# Designing a minibinder against a YkgJ family protein

The target is a bacterial YkgJ family cysteine cluster protein.

Target sequence: MKELKSTDIFECTMCGKCCQGYGGTYVTETDIQAIAEFIGKSPETVRAEYCQLSGGKPVLAQGEDGKCVFFTNKCSIHPVKPKMCRKWPFLEAVIKDEKNWERMASCCPGCKTDVPIEHVKAVIQALLNGEIKDEG

Starting binder sequence: GSMTIDELMKYFSDNPGEMPRLIGEAHDVKNEKERRELEKKLIKKFNMSEEDAKKVVEFFTDMAKDIFGDN

Here is the predicted structure of the unmutated complex.
């Protein structure tokens, strides 16, 4: 019996590329509240000191080097990482077009490319259906 | 030629902030007219084929739905 696990296809290597190369991580109000609780500050402080606006929507702030404010040599808020970070790379877009897995893997070393694409799609579908939880 | 989807991914890697901006713009699309306008913007800005612009808009619209929750 084959158990589907998110770690079959993805494990974050803490490489920092998504914290550098794509810029800005959108945060929802739920994300802001979770971060605030995790770092021991108010949601208002998180918005003021750790966020900035992109097109009128809140994103995590970046330092002068373009890295996320919470990333130095690893993500200091990884247990409460924003929904945008948690959804990556488990996107419905991979099911719609399996070539998207290769595209995402070209910029994210955590995406495993030695796994059959049908297994990748099965794991993503199970995550989308709520049948399994992200372990990575 | 025109910019491919693969080339656009490299563009986002080299230009911080552009991908979140596009996600936000895709989230603001409410109807087919606005979707077509976003497609035209991509065609003009990136010299992208009409077919690729449609795929890009679909990709980012789906991503925005996942991120912001279209319940």
């Amino acid at each position: 019996m084959k158990e589907l696990k998110s770690t079959d296809i993805f494990e974050c290597t803490m490489c920092g590329k998504c914290c550098q190369g794509y810029g800005g991580t959108y945060v929802t109000e739920t994300d802001i509240q979770a971060i605030a609780e995790f770092i021991g500050k108010s949601p208002e402080t998180v918005r003021a000191e750790y966020c900035q606006l992109s097109g009128g929507k809140p994103v995590l702030a970046q330092g002068e080097d373009g890295k996320c404010v919470f990333f130095t040599n690893k993500c200091s808020i990884h247990p409460v990482k924003p929904k945008m970070c948690r959804k990556w790379p488990f996107l419905e877009a991979v099911i719609k077009d399996e070539k998207n897995w290769e595209r995402m893997a070209s910029c994210c070393p955590g995406c495993k490319t030695d796994v059959p694409i049908e297994h990748v799609k099965a794991v993503i579908q199970a995550l989308l259906n709520g049948e399994i939880k992200d372990e990575g | 030629g025109s910019m491919t989807i693969d080339e656009l991914m490299k563009y986002f890697s080299d230009n911080p902030g552009e991908m979140p901006r596009l996600i936000g713009e895709a989230h603001d699309v409410k109807n087919e007219k606005e979707r077509r306008e976003l497609e035209k913007k991509l065609i003009k800005k990136f010299n992208m084929s009409e077919e690729d612009a449609k795929k890009v808009v679909e990709f980012f619209t789906d991503m925005a739905k996942d991120i912001f929750g279209d319940n």

Every structure and binding effect described here is a computer prediction, not a measurement.

1. What does S13→N/G17→K/D28→L do to the starting binder, our first reference? S13 lies in helix 1 and the other two in helix 2. The reference has no reliable placement on the target, so its contacts are unknown. Prediction: Binding is expected to stay about the same. Adding a positive charge and exchanging an acid for leucine leaves the placement unresolved, and the reference is kept.

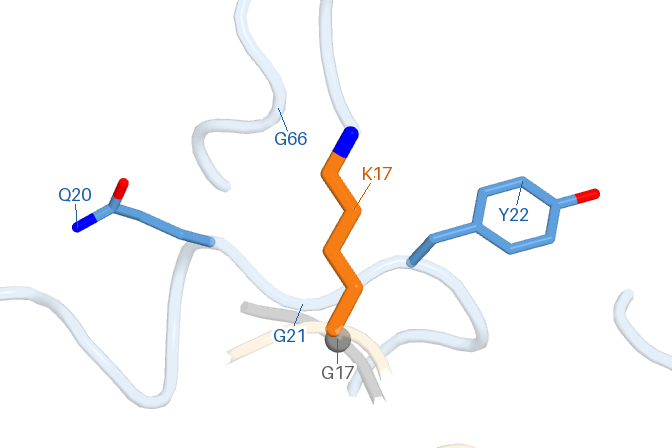
Binder G17→K near target Q20, G21 and Y22, with the old residue in gray, the new one in orange and target residues in blue. Each close-up shows one of several predicted models, with close polar atoms joined by dashes; the text goes by what most predictions agree on, which may be fewer bonds.

2. What follows from M9→Y/F12→R/P20→R, which replaces two nonpolar residues in helix 1 and a proline in helix 2? Prediction: Predicted affinity is essentially unchanged and the reference stays, although this variant has a definite placement. Binder R20 hydrogen-bonds to the backbone of target C18, rests against target G24 and M84, and uses its own backbone to hydrogen-bond to target Y26. Binder R12 only grazes target C18, while Y9 finds no lasting partner. Plausible contacts alone do not guarantee a predicted gain.

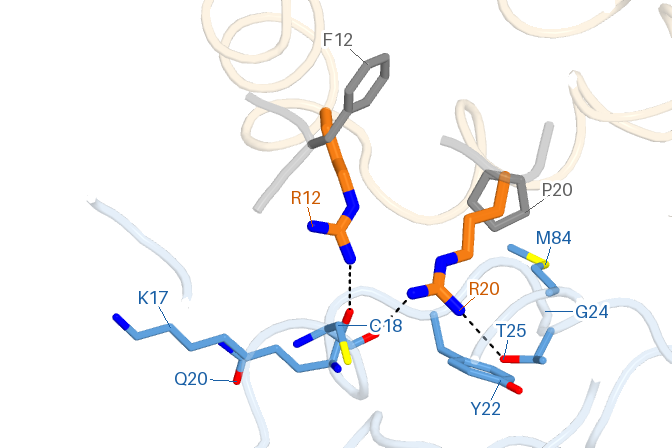
Binder P20→R and F12→R near target C18, Y22, G24 and M84.

3. How does helix 1 respond to D6→N/M9→S/S13→G? Prediction: The variant is predicted to bind worse, and its position on the target is uncertain. Losing a charge, shortening a nonpolar side chain and introducing a flexible glycine could each contribute.

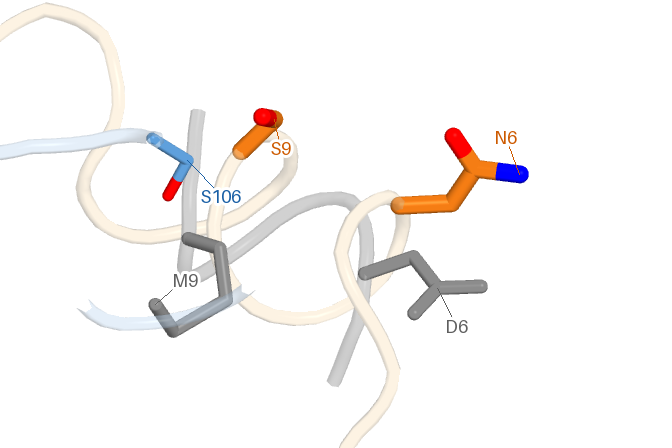
Binder M9→S and D6→N near target S106.

4. What is the effect of S13→G/R21→I/I67→V, in helices 1, 2 and 4? Prediction: The combination is computed to be unfavorable, with no dependable contacts to explain why. Glycine and valine both form helices relatively poorly, so the cost may lie partly in the binder's own fold.

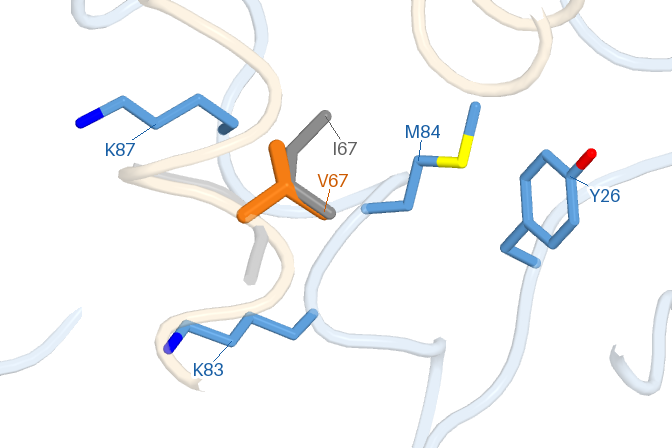
Binder I67→V near target Y26, M84 and K87.

5. What happens when helix 4 receives E58→Q/I67→P? Prediction: Predicted affinity falls, and no clear binding arrangement emerges. Proline lacks the backbone hydrogen that a helix uses for bonding and might distort this end, but its effect cannot be separated from the loss of the acid.

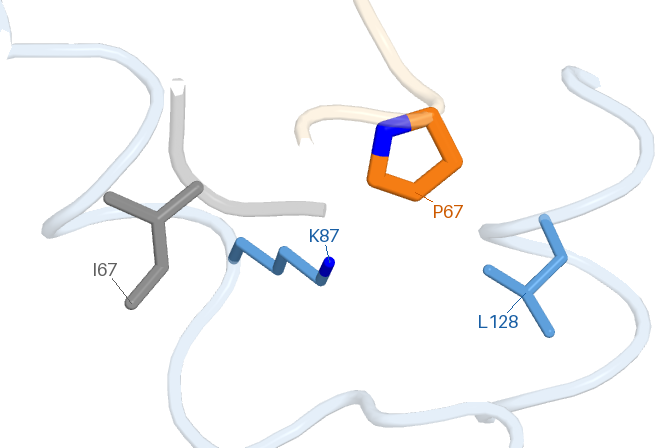
Binder I67→P near target K87 and L128.

6. How does the binder fare with I5→V/M9→S/F68→D, which alters two residues in helix 1 and one in helix 4? Prediction: These replacements are predicted to destabilize the complex, whose geometry remains uncertain. All three remove nonpolar surface, possibly leaving less to bury within the binder or against the target.

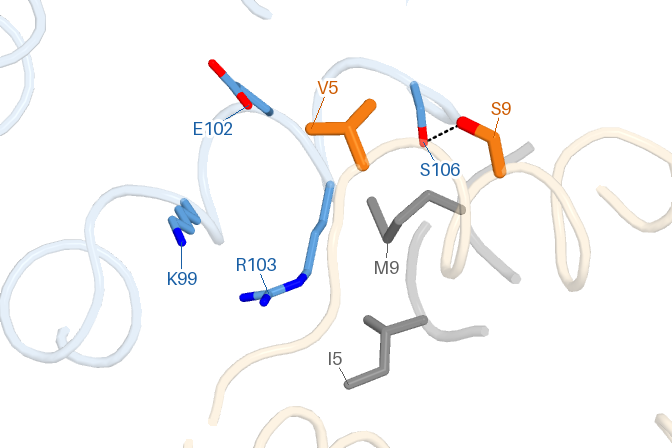
Binder M9→S and I5→V near target K99, E102, R103 and S106.

7. What does S13→G/P20→N/D66→Q bring to helices 1, 2 and 4? Prediction: This variant is predicted to bind worse. It puts neutral amides in place of a proline and an acid, but without a trustworthy placement the loss cannot be traced to either of them or to the glycine.

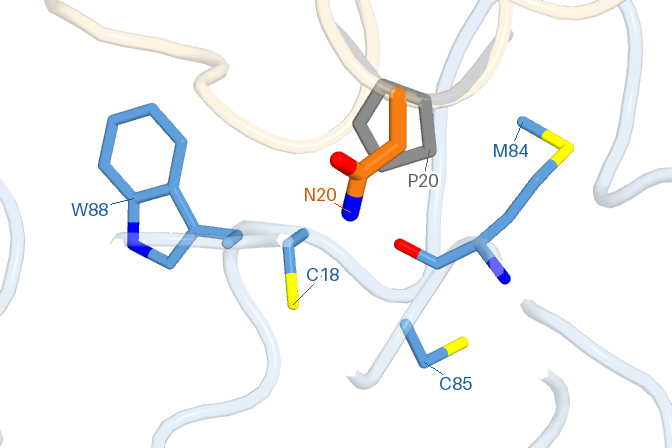
Binder P20→N near target C18, M84, C85 and W88.

8. What comes of I5→A/M63→N, which changes a nonpolar residue in each of helices 1 and 4? Prediction: The pair is computed to be unfavorable, and the binder's location stays unresolved. Alanine is small and asparagine polar, so reduced hydrophobic packing is one possible cause.

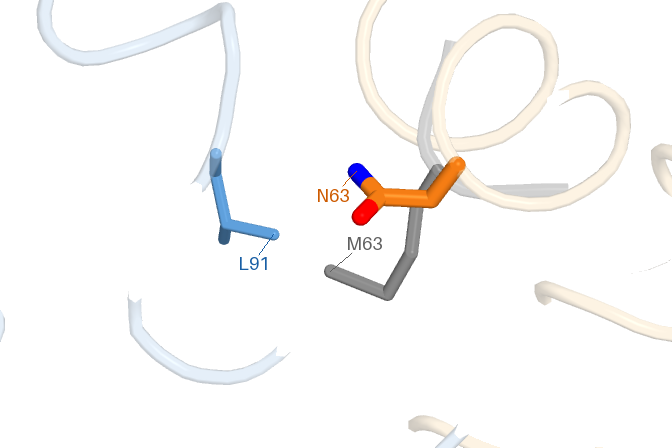
Binder M63→N near target L91.

9. How does S13→P/D28→S/F59→M, spread over helices 1, 2 and 4, affect binding? Prediction: Predicted affinity drops, again without a well-defined complex. Proline may disturb helix 1, or the aromatic ring at position 59 may be missed, but neither idea is tested alone.

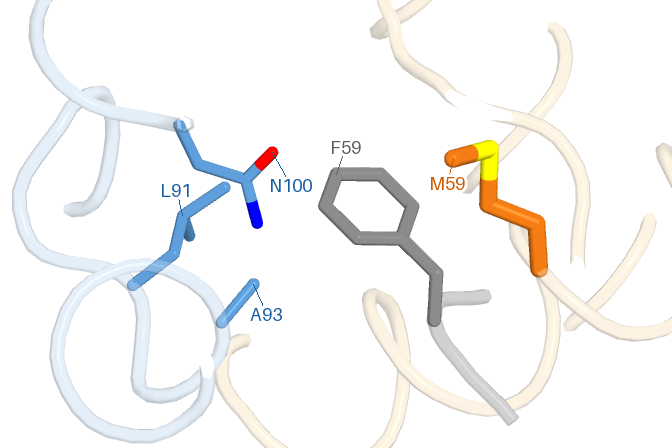
Binder F59→M near target L91, A93 and N100.

10. What results from M19→V/F59→R/I67→L, with one replacement in helix 2 and two in helix 4? Prediction: The set is predicted to destabilize the complex, so the starting binder remains the reference. No contacts can be assigned. Exchanging an aromatic ring for a charged group is the sharpest chemical change, though not necessarily the cause.

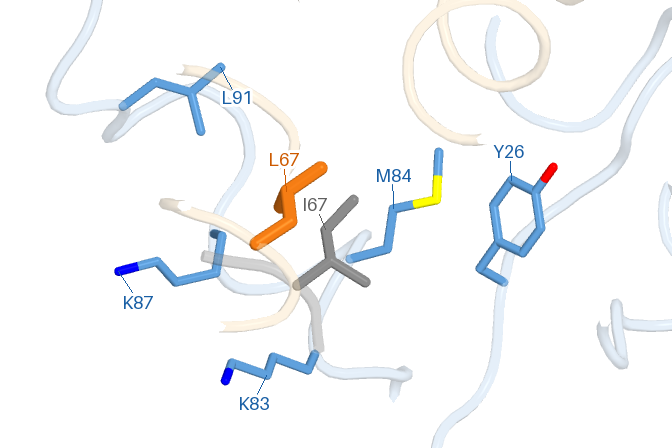
Binder I67→L near target Y26, M84, K87 and L91.

11. What happens with P20→R/G24→Y/D66→E, which puts two large side chains on helix 2 and lengthens an acid in helix 4? Prediction: The variant is predicted to bind better and becomes the reference. Binder R20 hydrogen-bonds to target T25 and to the backbone of target C18, Y22 and G24, while lying against G21 and Y22. Binder Y24 nestles among target Y22, G23, Y26 and M84 and hydrogen-bonds to the backbone of target G24. Binder E66 forms a salt bridge with target K87, contacts L91 and E92, and hydrogen-bonds to the target backbone at E92 and A93. The target's glycine-rich loop probably suits arginine because its exposed carbonyls can accept several hydrogen bonds, and glutamate may reach farther than aspartate could. No single replacement earns the credit: P20→R brings no predicted gain with its partners in round 2.

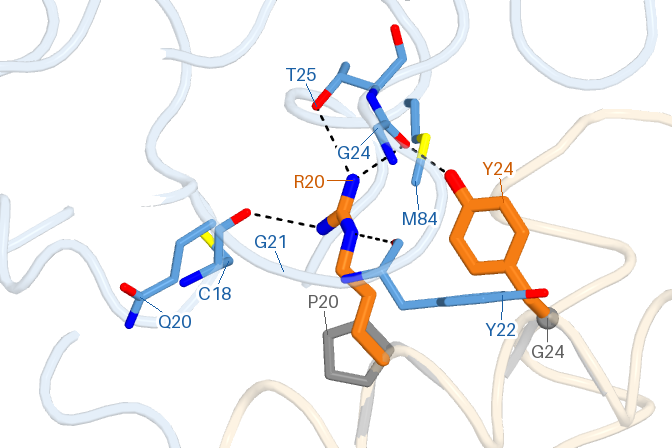
Binder P20→R and G24→Y near target C18, G21, Y22, G24, T25 and M84.

12. What does S13→K/R21→K/F68→L do to this reference? In helix 1, S13 hydrogen-bonds to target K17 through both backbone and side chain and touches target C107. R21 in helix 2 leans on target Y22, and F68 in helix 4 on target Y26 and M84. Prediction: Predicted affinity rises sharply, and all three replacements are carried forward. Binder K13 keeps the backbone bond and the C107 contact but loses the side-chain bond, while K21 and L68 keep their predecessors' partners. Elsewhere, binder D6 gains a salt bridge with target R103. Helix 1 may therefore sit more favorably, though the local contacts do not explain so large a gain.

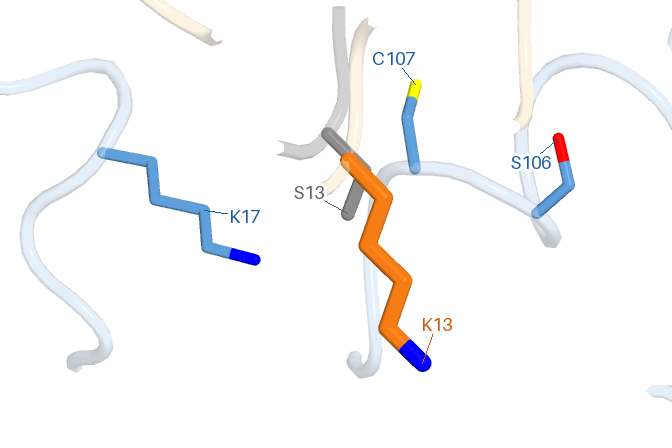
Binder S13→K near target K17, S106 and C107.

13. How does K13→E/P16→I play out? K13 has a backbone hydrogen bond to target K17 and touches target C107, while P16 in helix 2 rests against target K17. Prediction: The pair is computed to be unfavorable and is dropped. Both positions still engage target K17, but binder E13 no longer meets target C107. That lost packing may matter, as may the loss of proline's rigidity. An acid near a lysine does not automatically make a salt bridge, and none appears here.

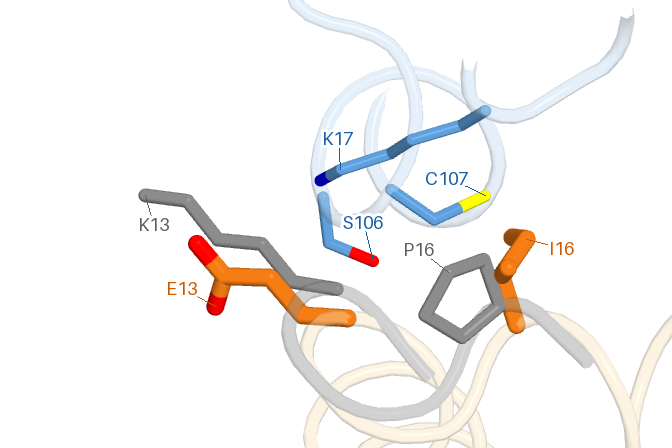
Binder K13→E and P16→I near target K17, S106 and C107.

14. What is the effect of I5→Y/E66→K/L68→M? I5 in helix 1 lies against target R103. In helix 4, E66 pairs with target K87 and bonds to the target backbone at E92 and A93, while L68 touches target Y26 and M84. Prediction: The variant is predicted to bind far worse and can no longer be placed reliably. Charge reversal at 66 is a likely contributor, since lysine would repel target K87 and cannot accept hydrogen bonds from backbone amides. The other two replacements could share the blame.

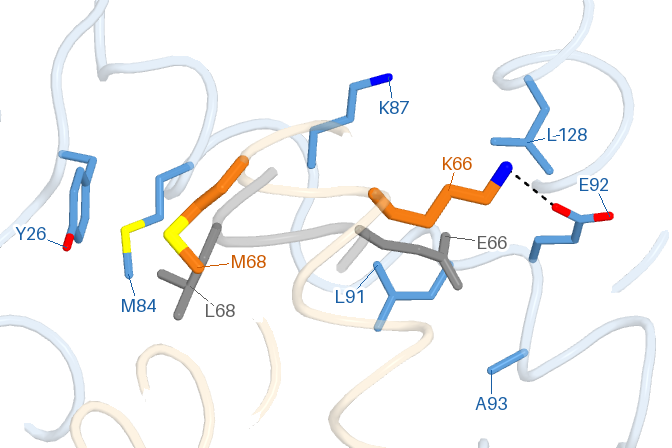
Binder E66→K and L68→M near target Y26, M84, K87, E92 and A93.

15. What follows from P16→S/F59→L/I67→E? P16 touches target K17. In helix 4, F59 sits against target A93, N100 and M104, and I67 against target M84. Prediction: The set is predicted to destabilize the complex severely, so the reference stands. Binder S16 still meets target K17, but L59 retains only target N100, and E67 scarcely reaches target M84. Binder E66 loses its salt bridge and its packing with target K87 and L91, and binder K55 approaches the like-charged target R103. New contacts from binder H27 to target Y26 and from binder D62 to the backbone of target E92 do not compensate. A smaller side chain at 59 and a charge at 67 probably unsettle helix 4 on this largely nonpolar surface.

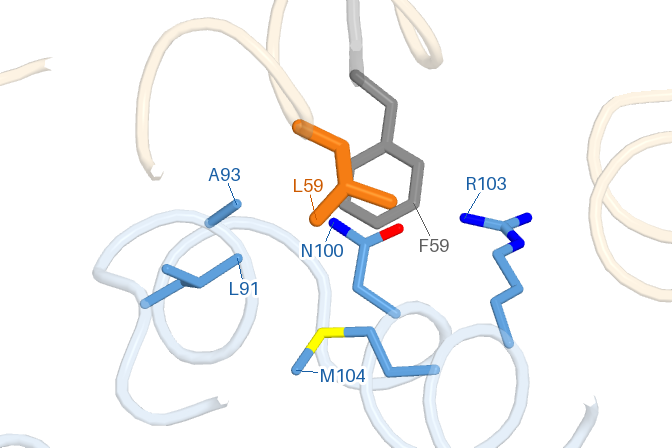
Binder F59→L near target A93, N100 and M104.

16. How does the binder fare with K21→E/I67→M? K21 rests on target Y22, and I67 on target M84. Prediction: The pair is predicted to stabilize the complex and gives the new reference. Binder E21 still rests on target Y22, as arginine and lysine do at this position, suggesting that the contact needs no particular charge. Binder M67 now lies against target K87 and W88 instead of M84. Its flexible, unbranched chain may fit well along the lysine's hydrocarbon stem and the tryptophan ring, although E21 could also contribute.

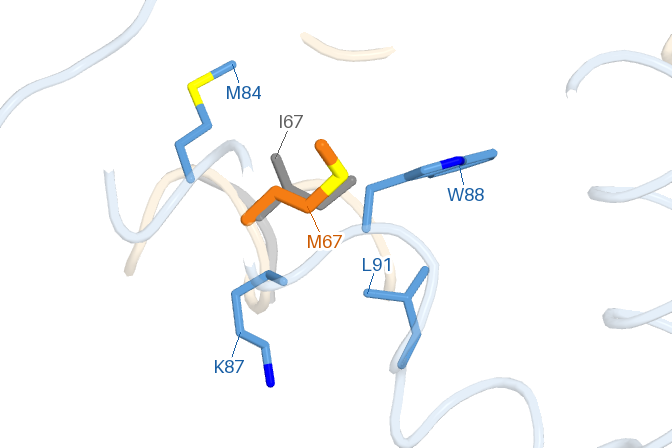
Binder I67→M near target M84, K87, W88 and L91.

17. What comes of I5→L/F12→Y/N15→H? In helix 1, I5 contacts target R103 and F12 just brushes target C107, while N15 in the following loop has no consistent target partner. Prediction: Predicted affinity falls steeply, and the reference is retained. The replaced positions show the same contacts as before. However, binder R20 loses its packing against target G21 and its bond to the backbone of target Y22, and binder E58 loses a salt bridge with target K96. The replacements may shift how the helices sit, disturbing contacts at a distance.

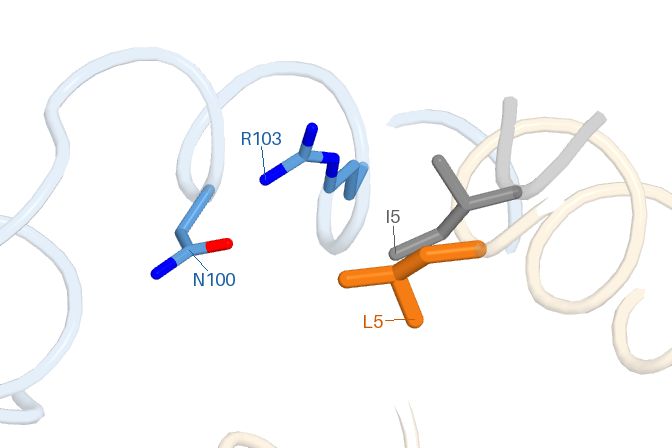
Binder I5→L near target N100 and R103.

18. What does I5→L/F12→Y/K40→R do? I5 and F12 again start beside target R103 and C107, and K40 in helix 3 makes no sustained contact with the target. Prediction: This combination is computed to be strongly unfavorable. Contacts at the three positions are unchanged, but binder R20 again loses its bond to the backbone of target Y22. The repetition points toward the shared I5→L/F12→Y pair, perhaps acting through the binder's internal packing.

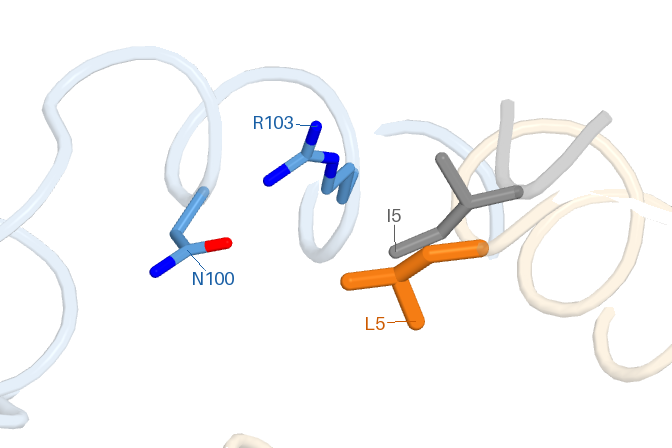
Binder I5→L with target N100 and R103 alongside.

19. What results from I5→L/K54→R? I5 touches target R103, while K54 in helix 4 has no regular target partner. Prediction: The variant is predicted to bind worse and is not kept. Binder L5 still touches target R103 and R54 gains no partner, so the contacts offer no explanation. All three variants with leucine at 5 lose ground, hinting that isoleucine's shape matters. The larger losses in rounds 17 and 18 suggest an added cost from F12→Y, but neither replacement is tested alone.

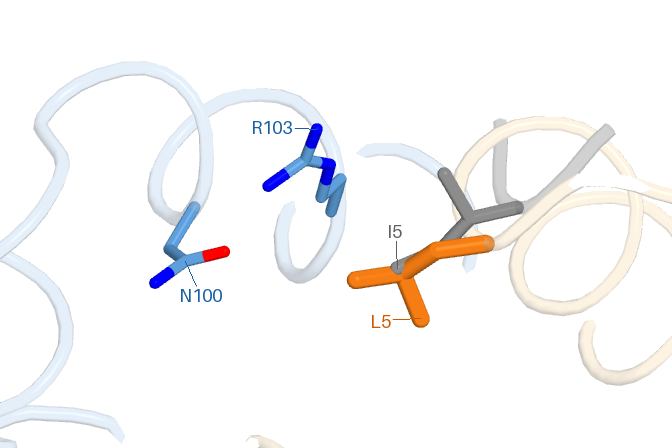
Binder I5→L beside target N100 and R103.

The best design overall comes from round 16 and is predicted to bind far better than the start, with a confidently modelled interface. It carries S13→K/P20→R/R21→E/G24→Y/D66→E/I67→M/F68→L.

Final binder sequence: GSMTIDELMKYFKDNPGEMRELIYEAHDVKNEKERRELEKKLIKKFNMSEEDAKKVVEFFTDMAKEMLGDN

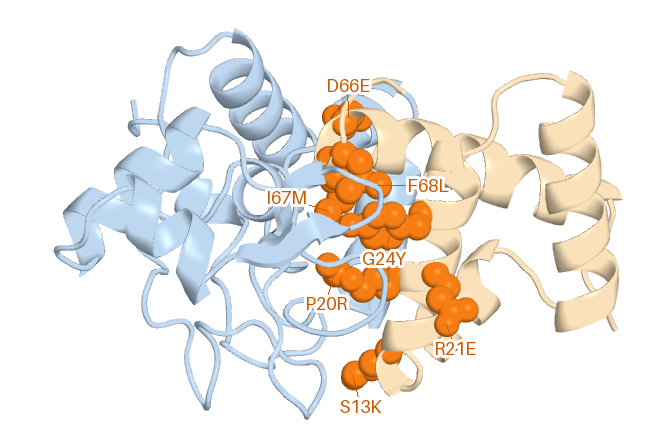
The whole final complex, with the target in pale blue, the binder in pale orange and side chains that differ from the start as orange spheres.

What does this target want from a binder? Because replacements always come in groups, the preference at each position is an inference. Along the target loop from C18 to Y26, the predictions favor side chains that can hydrogen-bond to exposed backbone while also packing against it: arginine at binder position 20 and tyrosine at 24. Beside them, position 21 contacts target Y22 with either charge.

On the target's helices and the loop between them, the predictions favor substantial nonpolar side chains bordered by acids. Binder F59 covers target A93, N100 and M104, binder M19, M63 and M67 gather around target W88, and binder L68 meets target Y26 and M84. Glutamate at 66 engages both target K87 and the nearby backbone, binder E58 and D62 pair with target K96, and binder D6 pairs with target R103. Binder I5 and M9 also lie against that arginine, while binder K13 and P16 engage target K17.

The predictions disfavor combinations that put a positive charge at 66, an acid at 13 or 67, or a nonaromatic residue at 59, as well as those that bring glycine or proline into helices or strip away nonpolar surface. Even conservative replacements at 5 and 12 call for caution, since they can preserve local contacts while predicted binding weakens.